Interviewer: How does a binder cover a patch of greasy side chains when acidic and hydroxyl groups lie among and around them? That is the problem at this site on a bacterial carrier domain-containing protein, and we start from a 92-residue minibinder.

The target sequence, possibly just one domain of the protein: MTTEQLETEILSAFREVLRKPDLTADDDFFSVGGDSLLAVEVSYTISESLGQEVDPLIVYVNPTATSCASAVAEATTGDQDGRDPHAR

The starting binder: SAAAKRAERLEKWILVTRDLIKDVVAKLVRESREGEKLSDEELADATIEEVRDDLRYLLGKHGLEEYLEELVAYLKSQREEIIRRVKAVKAQ

The predicted pose of the binder on its target:
Amino acid sequence: MTTEQLETEILSAFREVLRKPDLTADDDFFSVGGDSLLAVEVSYTISESLGQEVDPLIVYVNPTATSCASAVAEATTGDQDGRDPHAR
Amino acid sequence: SAAAKRAERLEKWILVTRDLIKDVVAKLVRESREGEKLSDEELADATIEEVRDDLRYLLGKHGLEEYLEELVAYLKSQREEIIRRVKAVKAQ
């Protein structure tokens, strides 16, 4: 699953849990009405949607759908993801 | 090891518990200002009750019910800190 596909799924979860269908991927979860309970609840919704375990703090640390998608992508590709061969 | 994974998970859920406390205190203080005036101690005890209910709900969704008693013990141990937070929020 690409980071863009992850972002789409995570944004859908944000919209559903917050009941705000017009959110964008750059909206900060807590600035638009989220709180700690909803953030943990969204982490569960994301886990179900993706079929993989997700850190209960992931939205708290990564409060936009964009940043959350990047964090999920890194967690699922445990090897070499942060190492660019061209940078070496 | 299984013990190290349990400890790491518990630490994450303690952080979750601290975040829940902050939000519930802010909510209950705001509600008390708009309605029934509650003492700092009453607000702290109400916070503990609501966060306990939130933890039960969230742990159930994650299949982690086994952590509930330990997290509730932690939550109750924070009563004096919660009272201090209630006072700080009221002063805002």

Designer: The target offers Leu37, Val40, Pro56 and Leu57 for packing, along with Tyr44, Tyr60, Ser36 and several carboxylates. The binder meets them with its first and second helices. Every structure and every effect on binding we discuss is computed rather than measured. Each variant is compared with the baseline, meaning the best design so far.

Interviewer: The binder's His62, in the second helix, only grazes the target's Val40, Ser43, Tyr44 and Pro56. Would you expect histidine 62 to glycine to help engagement?

Designer: Yes, it should help. The binder shifts, and Gly62 makes a backbone hydrogen bond to Tyr44. The binder's Trp13 reaches target Leu57 and its Leu15 reaches target Tyr60, while its Lys12 leaves target Asp55 and Leu57. The rigid ring may have obstructed this seating. This variant becomes the baseline.

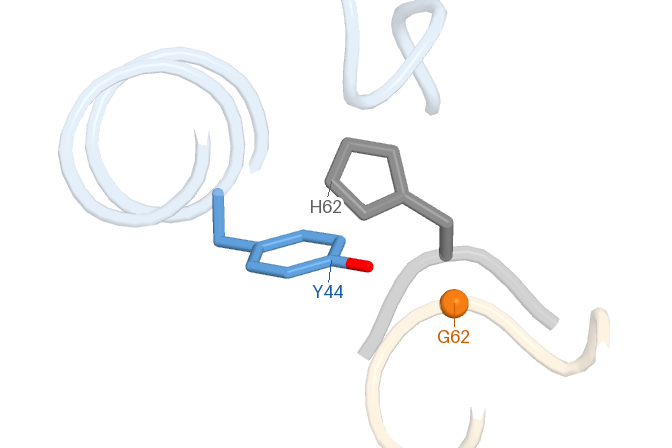
Histidine 62 to glycine near target Tyr44, with the old binder laid onto the new pose, the old side chain in gray, the new residue in orange and the target's residues in blue. These views use one predicted model apiece and draw its polar contacts as dashes; only those that persist from model to model count as bonds in the text.

Interviewer: Leu58, in the binder's second helix, rests against the target's Leu37 and Val40 and makes a backbone hydrogen bond to its Tyr44. Will the target be bound less tightly after leucine 58 to phenylalanine?

Designer: Yes, far less tightly, by prediction. Phenylalanine keeps those contacts, but binder Leu15 loses target Tyr60, and binder Tyr57 stops packing against target Glu41. The larger, flat ring probably disturbs the fit elsewhere.

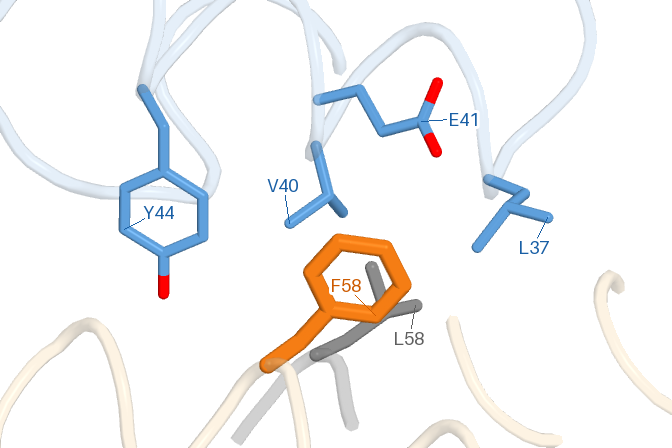
Leucine 58 to phenylalanine, with target Leu37, Val40, Glu41 and Tyr44.

Interviewer: Next door, the binder's Tyr57 lies against target Glu41 and hydrogen-bonds to it. What happens to binding with tyrosine 57 to tryptophan?

Designer: Predicted binding decreases sharply. Tryptophan hardly reaches Glu41, the hydrogen bond is gone, and binder Leu15 no longer packs against target Tyr60. Tryptophan has a donor too, but apparently cannot place it where the tyrosine hydroxyl meets the carboxylate.

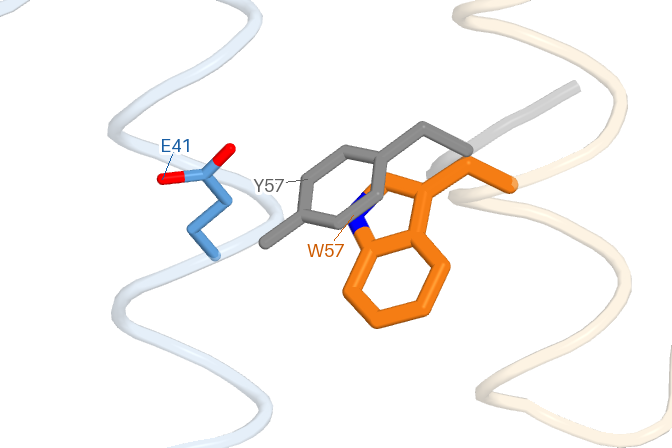
Tyrosine 57 to tryptophan, beside target Glu41.

Interviewer: In the binder's first helix, Leu15 meets target Tyr60 through packing and a backbone hydrogen bond. Would leucine 15 to glutamine help?

Designer: Yes, it should, and the edit is carried forward. Glutamine keeps the backbone bond and gives up the packing, so the contacts don't explain the gain. A polar side chain may simply suit this spot better.

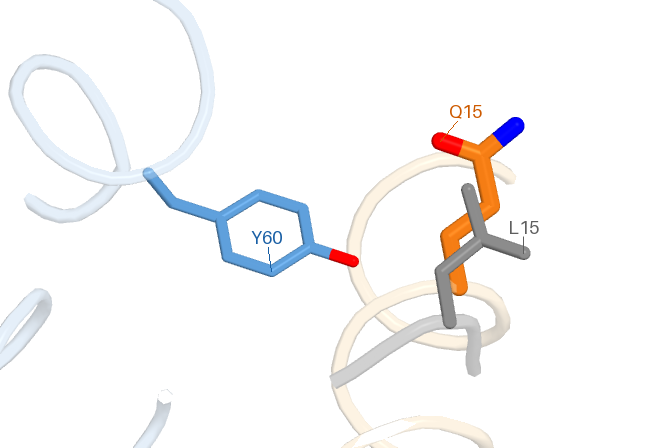
Leucine 15 to glutamine, beside target Tyr60.

Interviewer: The binder's Gly62 has its backbone hydrogen bond to target Tyr44. Will the hold be looser after glycine 62 to leucine?

Designer: Yes, it is predicted to be much looser. No reliable bound arrangement emerges, so there are no contacts to interpret. My guess is that leucine's branched shape fits awkwardly so near the target.

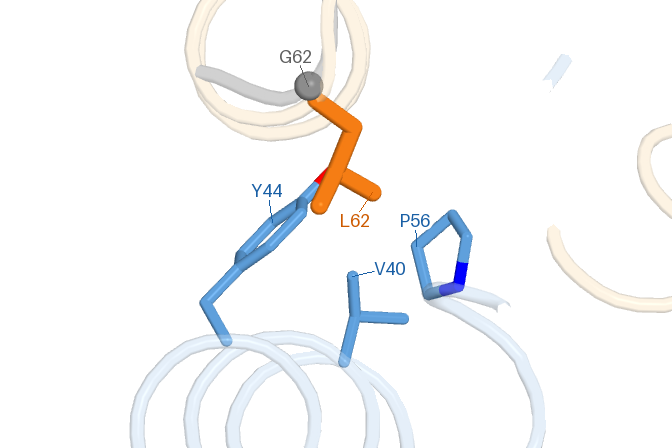
Glycine 62 to leucine, with the variant laid onto the earlier design's pose near target Val40, Tyr44 and Pro56.

Interviewer: The binder's Gln15 makes a backbone hydrogen bond to target Tyr60. What does glutamine 15 to glutamate do to binding?

Designer: Computed binding stays about level. The bond survives, and the position seems content with either polar side chain, charged or neutral. The baseline keeps glutamine.

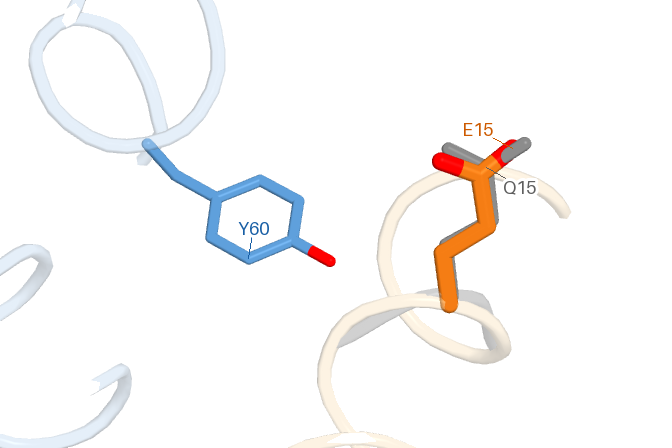
Glutamine 15 to glutamate, beside target Tyr60.

Interviewer: Asp23, in the binder's first helix, hydrogen-bonds to the backbone of target Ser36 and sits near the like charge of target Asp35. Would you expect aspartate 23 to lysine to help?

Designer: No, it should hinder engagement severely. Lysine packs against Asp35 and forms a salt bridge, but the Ser36 bond disappears, as does the bond from binder Gln15 to target Tyr60. A carboxylate can accept a hydrogen bond from a backbone amide and lysine's side chain cannot, which likely matters more than matching charges.

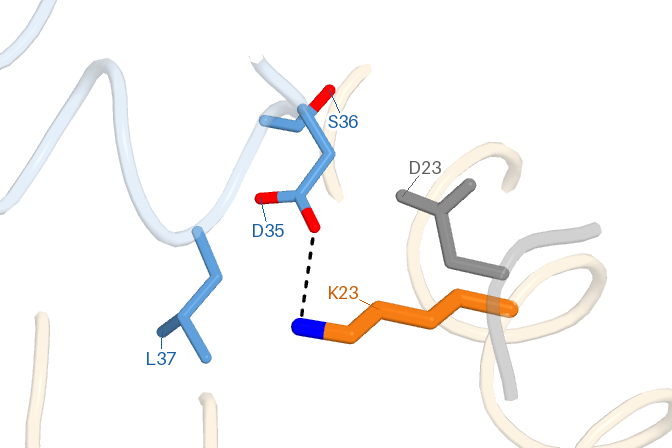
Aspartate 23 to lysine, with target Asp35, Ser36 and Leu37.

Interviewer: Back to the binder's Leu58, seated on target Leu37 and Val40. Is the target held less tightly after leucine 58 to tryptophan?

Designer: Yes, far less tightly in the prediction. Tryptophan adds packing against target Glu41 and Tyr44, and binder Leu64 reaches target Pro56. Yet the binder's Gln15 loses its bond to target Tyr60, and its Leu20 and Tyr57 lose packing against target Ser36 and Glu41, respectively. The bulk seems to win local contact at the expense of the wider fit.

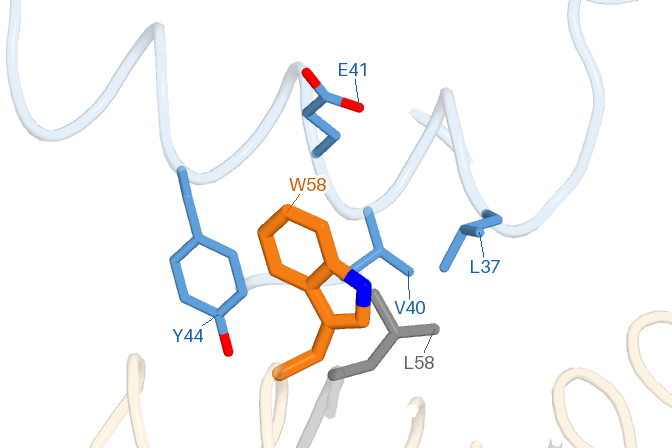
Leucine 58 to tryptophan, with target Leu37, Val40, Glu41 and Tyr44.

Interviewer: Asp19, in the binder's first helix, leans on target Tyr60 and hydrogen-bonds to it. Suppose the edit is aspartate 19 to leucine. What happens?

Designer: Predicted binding increases greatly, making this the baseline. Leucine packs against Tyr60 without the hydrogen bond, and the binder resettles. Its Arg9 and Lys12 form salt bridges with target Glu53 and Asp55, respectively. Its Trp13 leaves target Leu57, and its Gln15 and Val16 lose contacts with Tyr60. Keeping a carboxylate against an aromatic ring probably cost more in lost hydration than the bond repaid, and the new salt bridges may contribute.

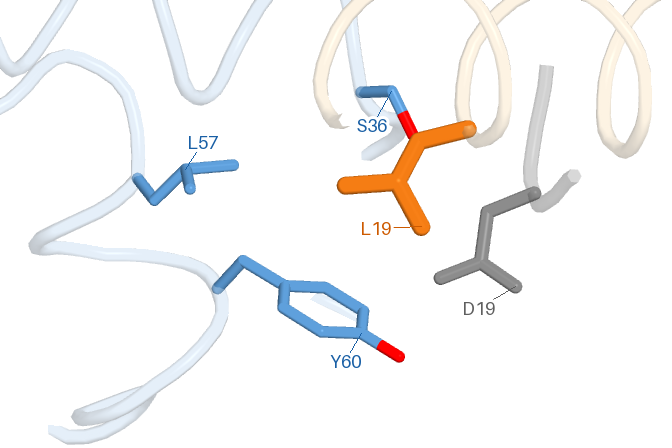
Aspartate 19 to leucine, with target Ser36, Leu57 and Tyr60.

Interviewer: With the binder's Leu19 now against target Tyr60, would leucine 19 to tryptophan help engagement?

Designer: No, it should hinder it. Tryptophan spreads over the target's Phe30, Ser36, Ala39, Leu57 and Tyr60, but binder Val16 comes away from target Val40. So large a ring may prop the helix off that central patch.

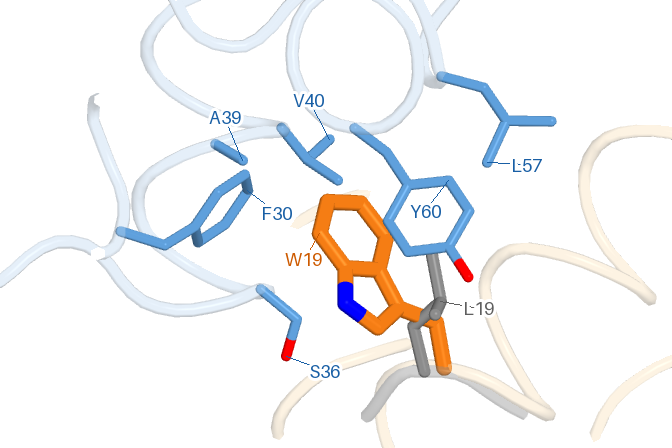
Leucine 19 to tryptophan, with target Phe30, Ser36, Ala39, Val40, Leu57 and Tyr60.

Interviewer: The binder's Leu58 still covers target Leu37 and Val40. Will binding be weaker after leucine 58 to histidine?

Designer: Yes, it is expected to be far weaker, and the binder cannot be placed with any certainty. A polar ring is presumably a poor partner for those hydrocarbon side chains. Together with phenylalanine and tryptophan, this suggests that the spot prefers leucine's shape to a ring.

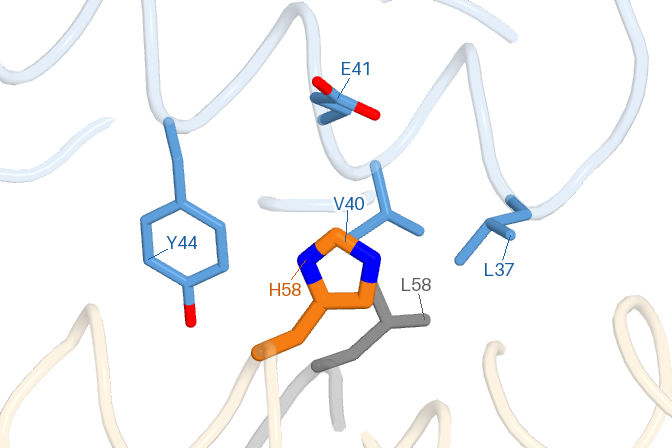
Leucine 58 to histidine, with target Leu37, Val40, Glu41 and Tyr44.

Interviewer: Leu64, in the binder's third helix, just brushes target Tyr44. What follows from leucine 64 to lysine?

Designer: Modelled binding stays put, so leucine remains. Lysine forms a salt bridge with target Glu53, but at the edge of an interface, competition from water probably leaves such a pair little net value.

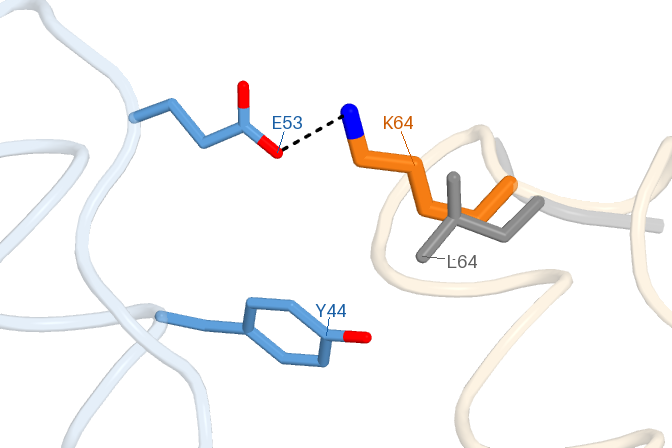
Leucine 64 to lysine, with target Tyr44 and Glu53.

Interviewer: Asp54, in the binder's second helix, lies against target Leu37. Would you expect aspartate 54 to asparagine to help?

Designer: No, predicted engagement seems unaffected, and aspartate stays. Asparagine only skims Leu37, while binder Tyr57 picks up packing there. Those changes may cancel, and the charge appears dispensable.

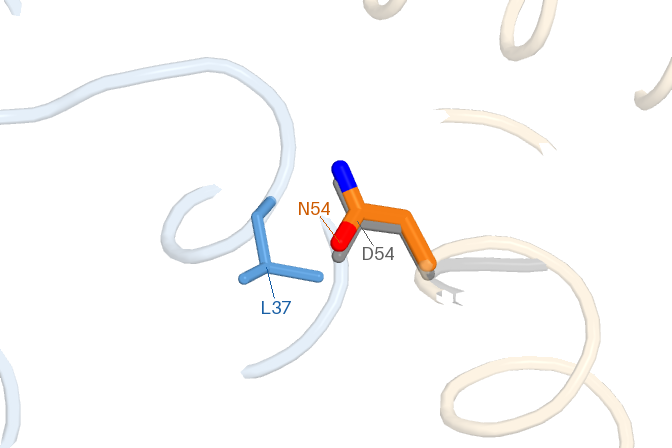
Aspartate 54 to asparagine, beside target Leu37.

Interviewer: Consider the binder's Leu19 on target Tyr60 again. Will the target be bound less tightly after leucine 19 to tyrosine?

Designer: No, about equally tightly, as computed. Tyrosine packs against the target's Leu57 and Tyr60 and makes a backbone hydrogen bond to its Ser36. There seems to be room for an uncharged ring smaller than tryptophan's. The baseline keeps leucine.

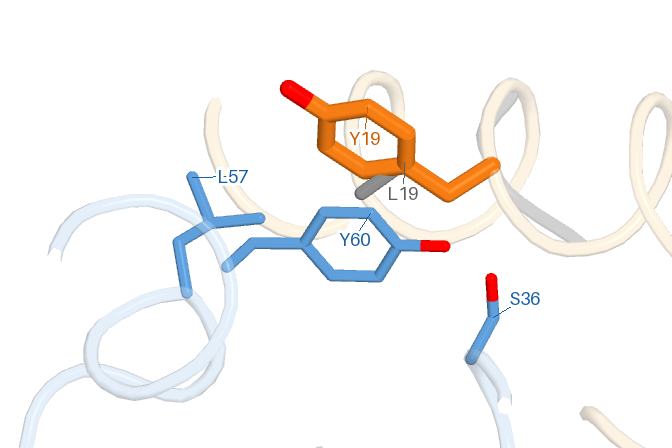
Leucine 19 to tyrosine, with target Ser36, Leu57 and Tyr60.

Interviewer: Leu20, in the binder's first helix, covers target Ser36 and Leu37. What happens with leucine 20 to alanine?

Designer: Predicted binding decreases. Alanine retains only a faint touch on Ser36, and binder Asp54 also loses Leu37. A methyl group is probably too short to cover this part of the surface.

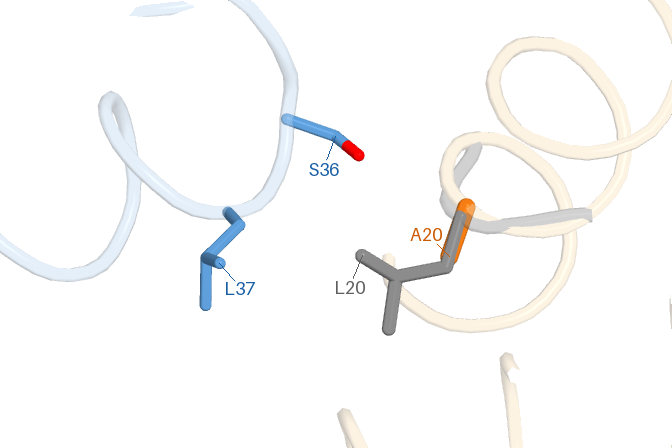
Leucine 20 to alanine, with target Ser36 and Leu37.

Interviewer: Leu59, in the binder's second helix, has only glancing contact with target Tyr44. Would leucine 59 to valine help?

Designer: No, engagement should be about the same, so the edit is not kept. Valine's contact with Tyr44 is just as marginal, suggesting that this side chain contributes little to the interface.

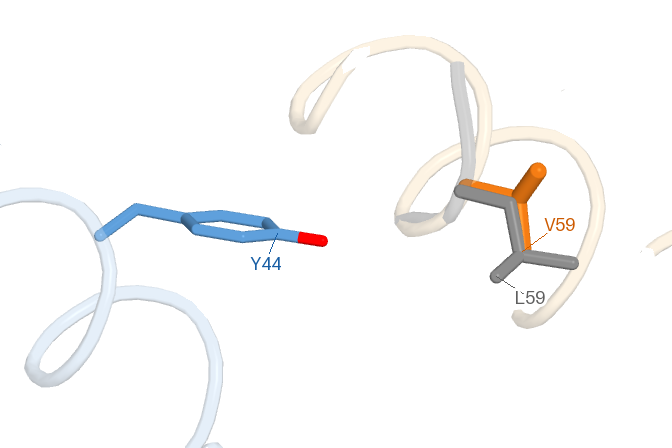
Leucine 59 to valine, beside target Tyr44.

Interviewer: Lys12, in the binder's first helix, lies along target Asp55, Pro56 and Leu57, with a salt bridge to Asp55. Will the grip loosen after lysine 12 to tyrosine?

Designer: Yes, it is predicted to loosen. Tyrosine packs against the same residues but cannot form the salt bridge. Lysine likely suits this loop because it offers both a hydrocarbon stem for packing and a positive tip.

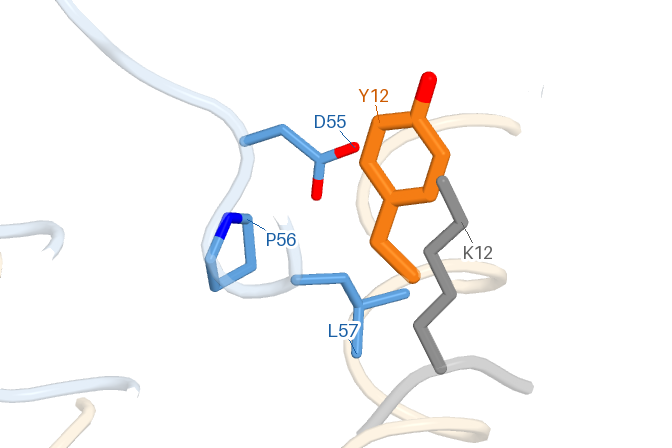
Lysine 12 to tyrosine, with target Asp55, Pro56 and Leu57.

Interviewer: In the current baseline, the binder's Gly62 scarcely meets target Tyr44. What happens to binding with glycine 62 to methionine?

Designer: It stays about level in the prediction, and glycine remains. Methionine packs against target Val40 and Tyr44. The backbone bond to Tyr44 passes from binder Leu58 to binder Lys61, which loses its salt bridge with target Glu41, and binder Lys12 leaves target Leu57. A flexible, unbranched chain may fit where histidine and leucine struggle, though those were compared in earlier backgrounds.

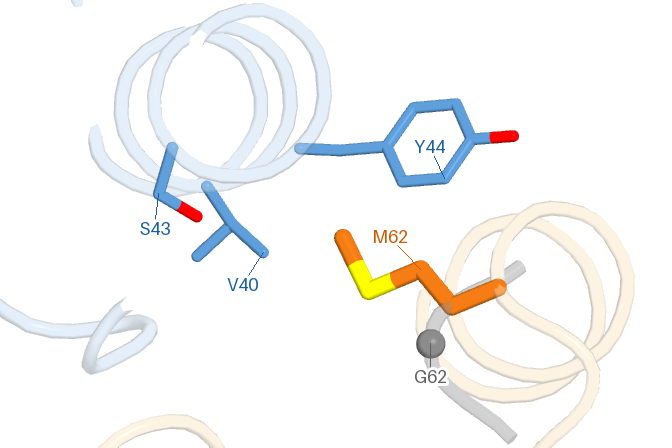
Glycine 62 to methionine, with target Val40, Ser43 and Tyr44.

Interviewer: Val16, in the binder's first helix, sits among target Val40, Pro56 and Leu57. Would you expect valine 16 to serine to help?

Designer: No, it should hinder engagement greatly. Serine loses Val40 and only grazes Pro56 and Leu57. It probably leaves a gap while putting a hydroxyl in nonpolar surroundings.

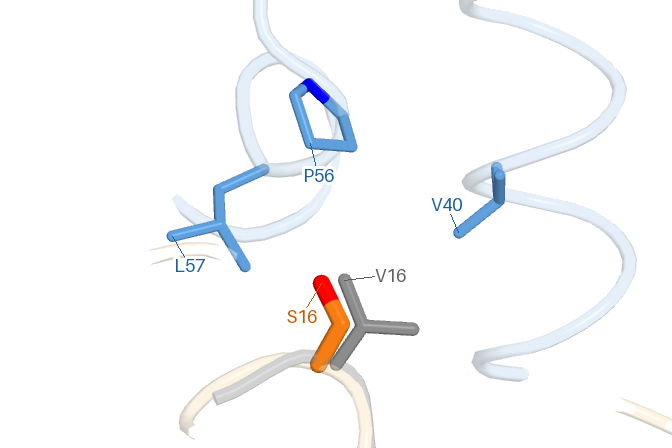
Valine 16 to serine, with target Val40, Pro56 and Leu57.

Interviewer: Which design comes out best overall?

Designer: The one carrying histidine 62 to glycine, leucine 15 to glutamine and aspartate 19 to leucine. It is predicted to bind far better than the starting binder, and its interface is modelled with confidence.

Its sequence is: SAAAKRAERLEKWIQVTRLLIKDVVAKLVRESREGEKLSDEELADATIEEVRDDLRYLLGKGGLEEYLEELVAYLKSQREEIIRRVKAVKAQ

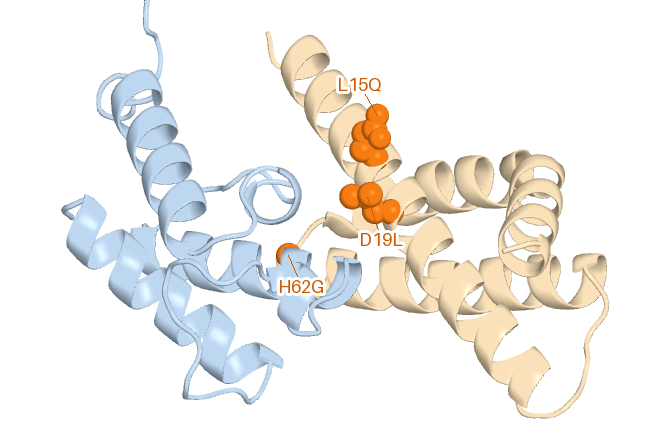
The whole final complex, with the target in pale blue, the binder in pale orange and the side chains that differ from the start as orange spheres.

Interviewer: So what does this target want from a binder?

Designer: The predictions favor a nonpolar center of moderately sized side chains. The binder's Val16 sits on target Val40, Pro56 and Leu57, its Leu58 on target Leu37 and Val40, and its Leu20 on target Ser36 and Leu37. Facing target Tyr60, binder position 19 does best with leucine or tyrosine.

Around that center, they favor well-placed polar partners: binder Asp23 for target Ser36, binder Tyr57 for target Glu41, and binder Lys12 for target Asp55. The binder's Arg9 and Lys61 also form salt bridges, though no variant tests them directly. Binder position 15 prefers glutamine or glutamate, position 62 takes glycine or methionine, and positions 54, 59 and 64 tolerate the edits tried.

In the binder, the predictions argue against rings at 58, tryptophan at 19 or 57, aspartate at 19, and histidine or leucine at 62. They also disfavor small replacements at 16 and 20, removing the charge at 12, and trading the hydrogen bond at 23 for a salt bridge. Extra contact from a larger side chain tends not to pay here when it displaces the rest of the interface.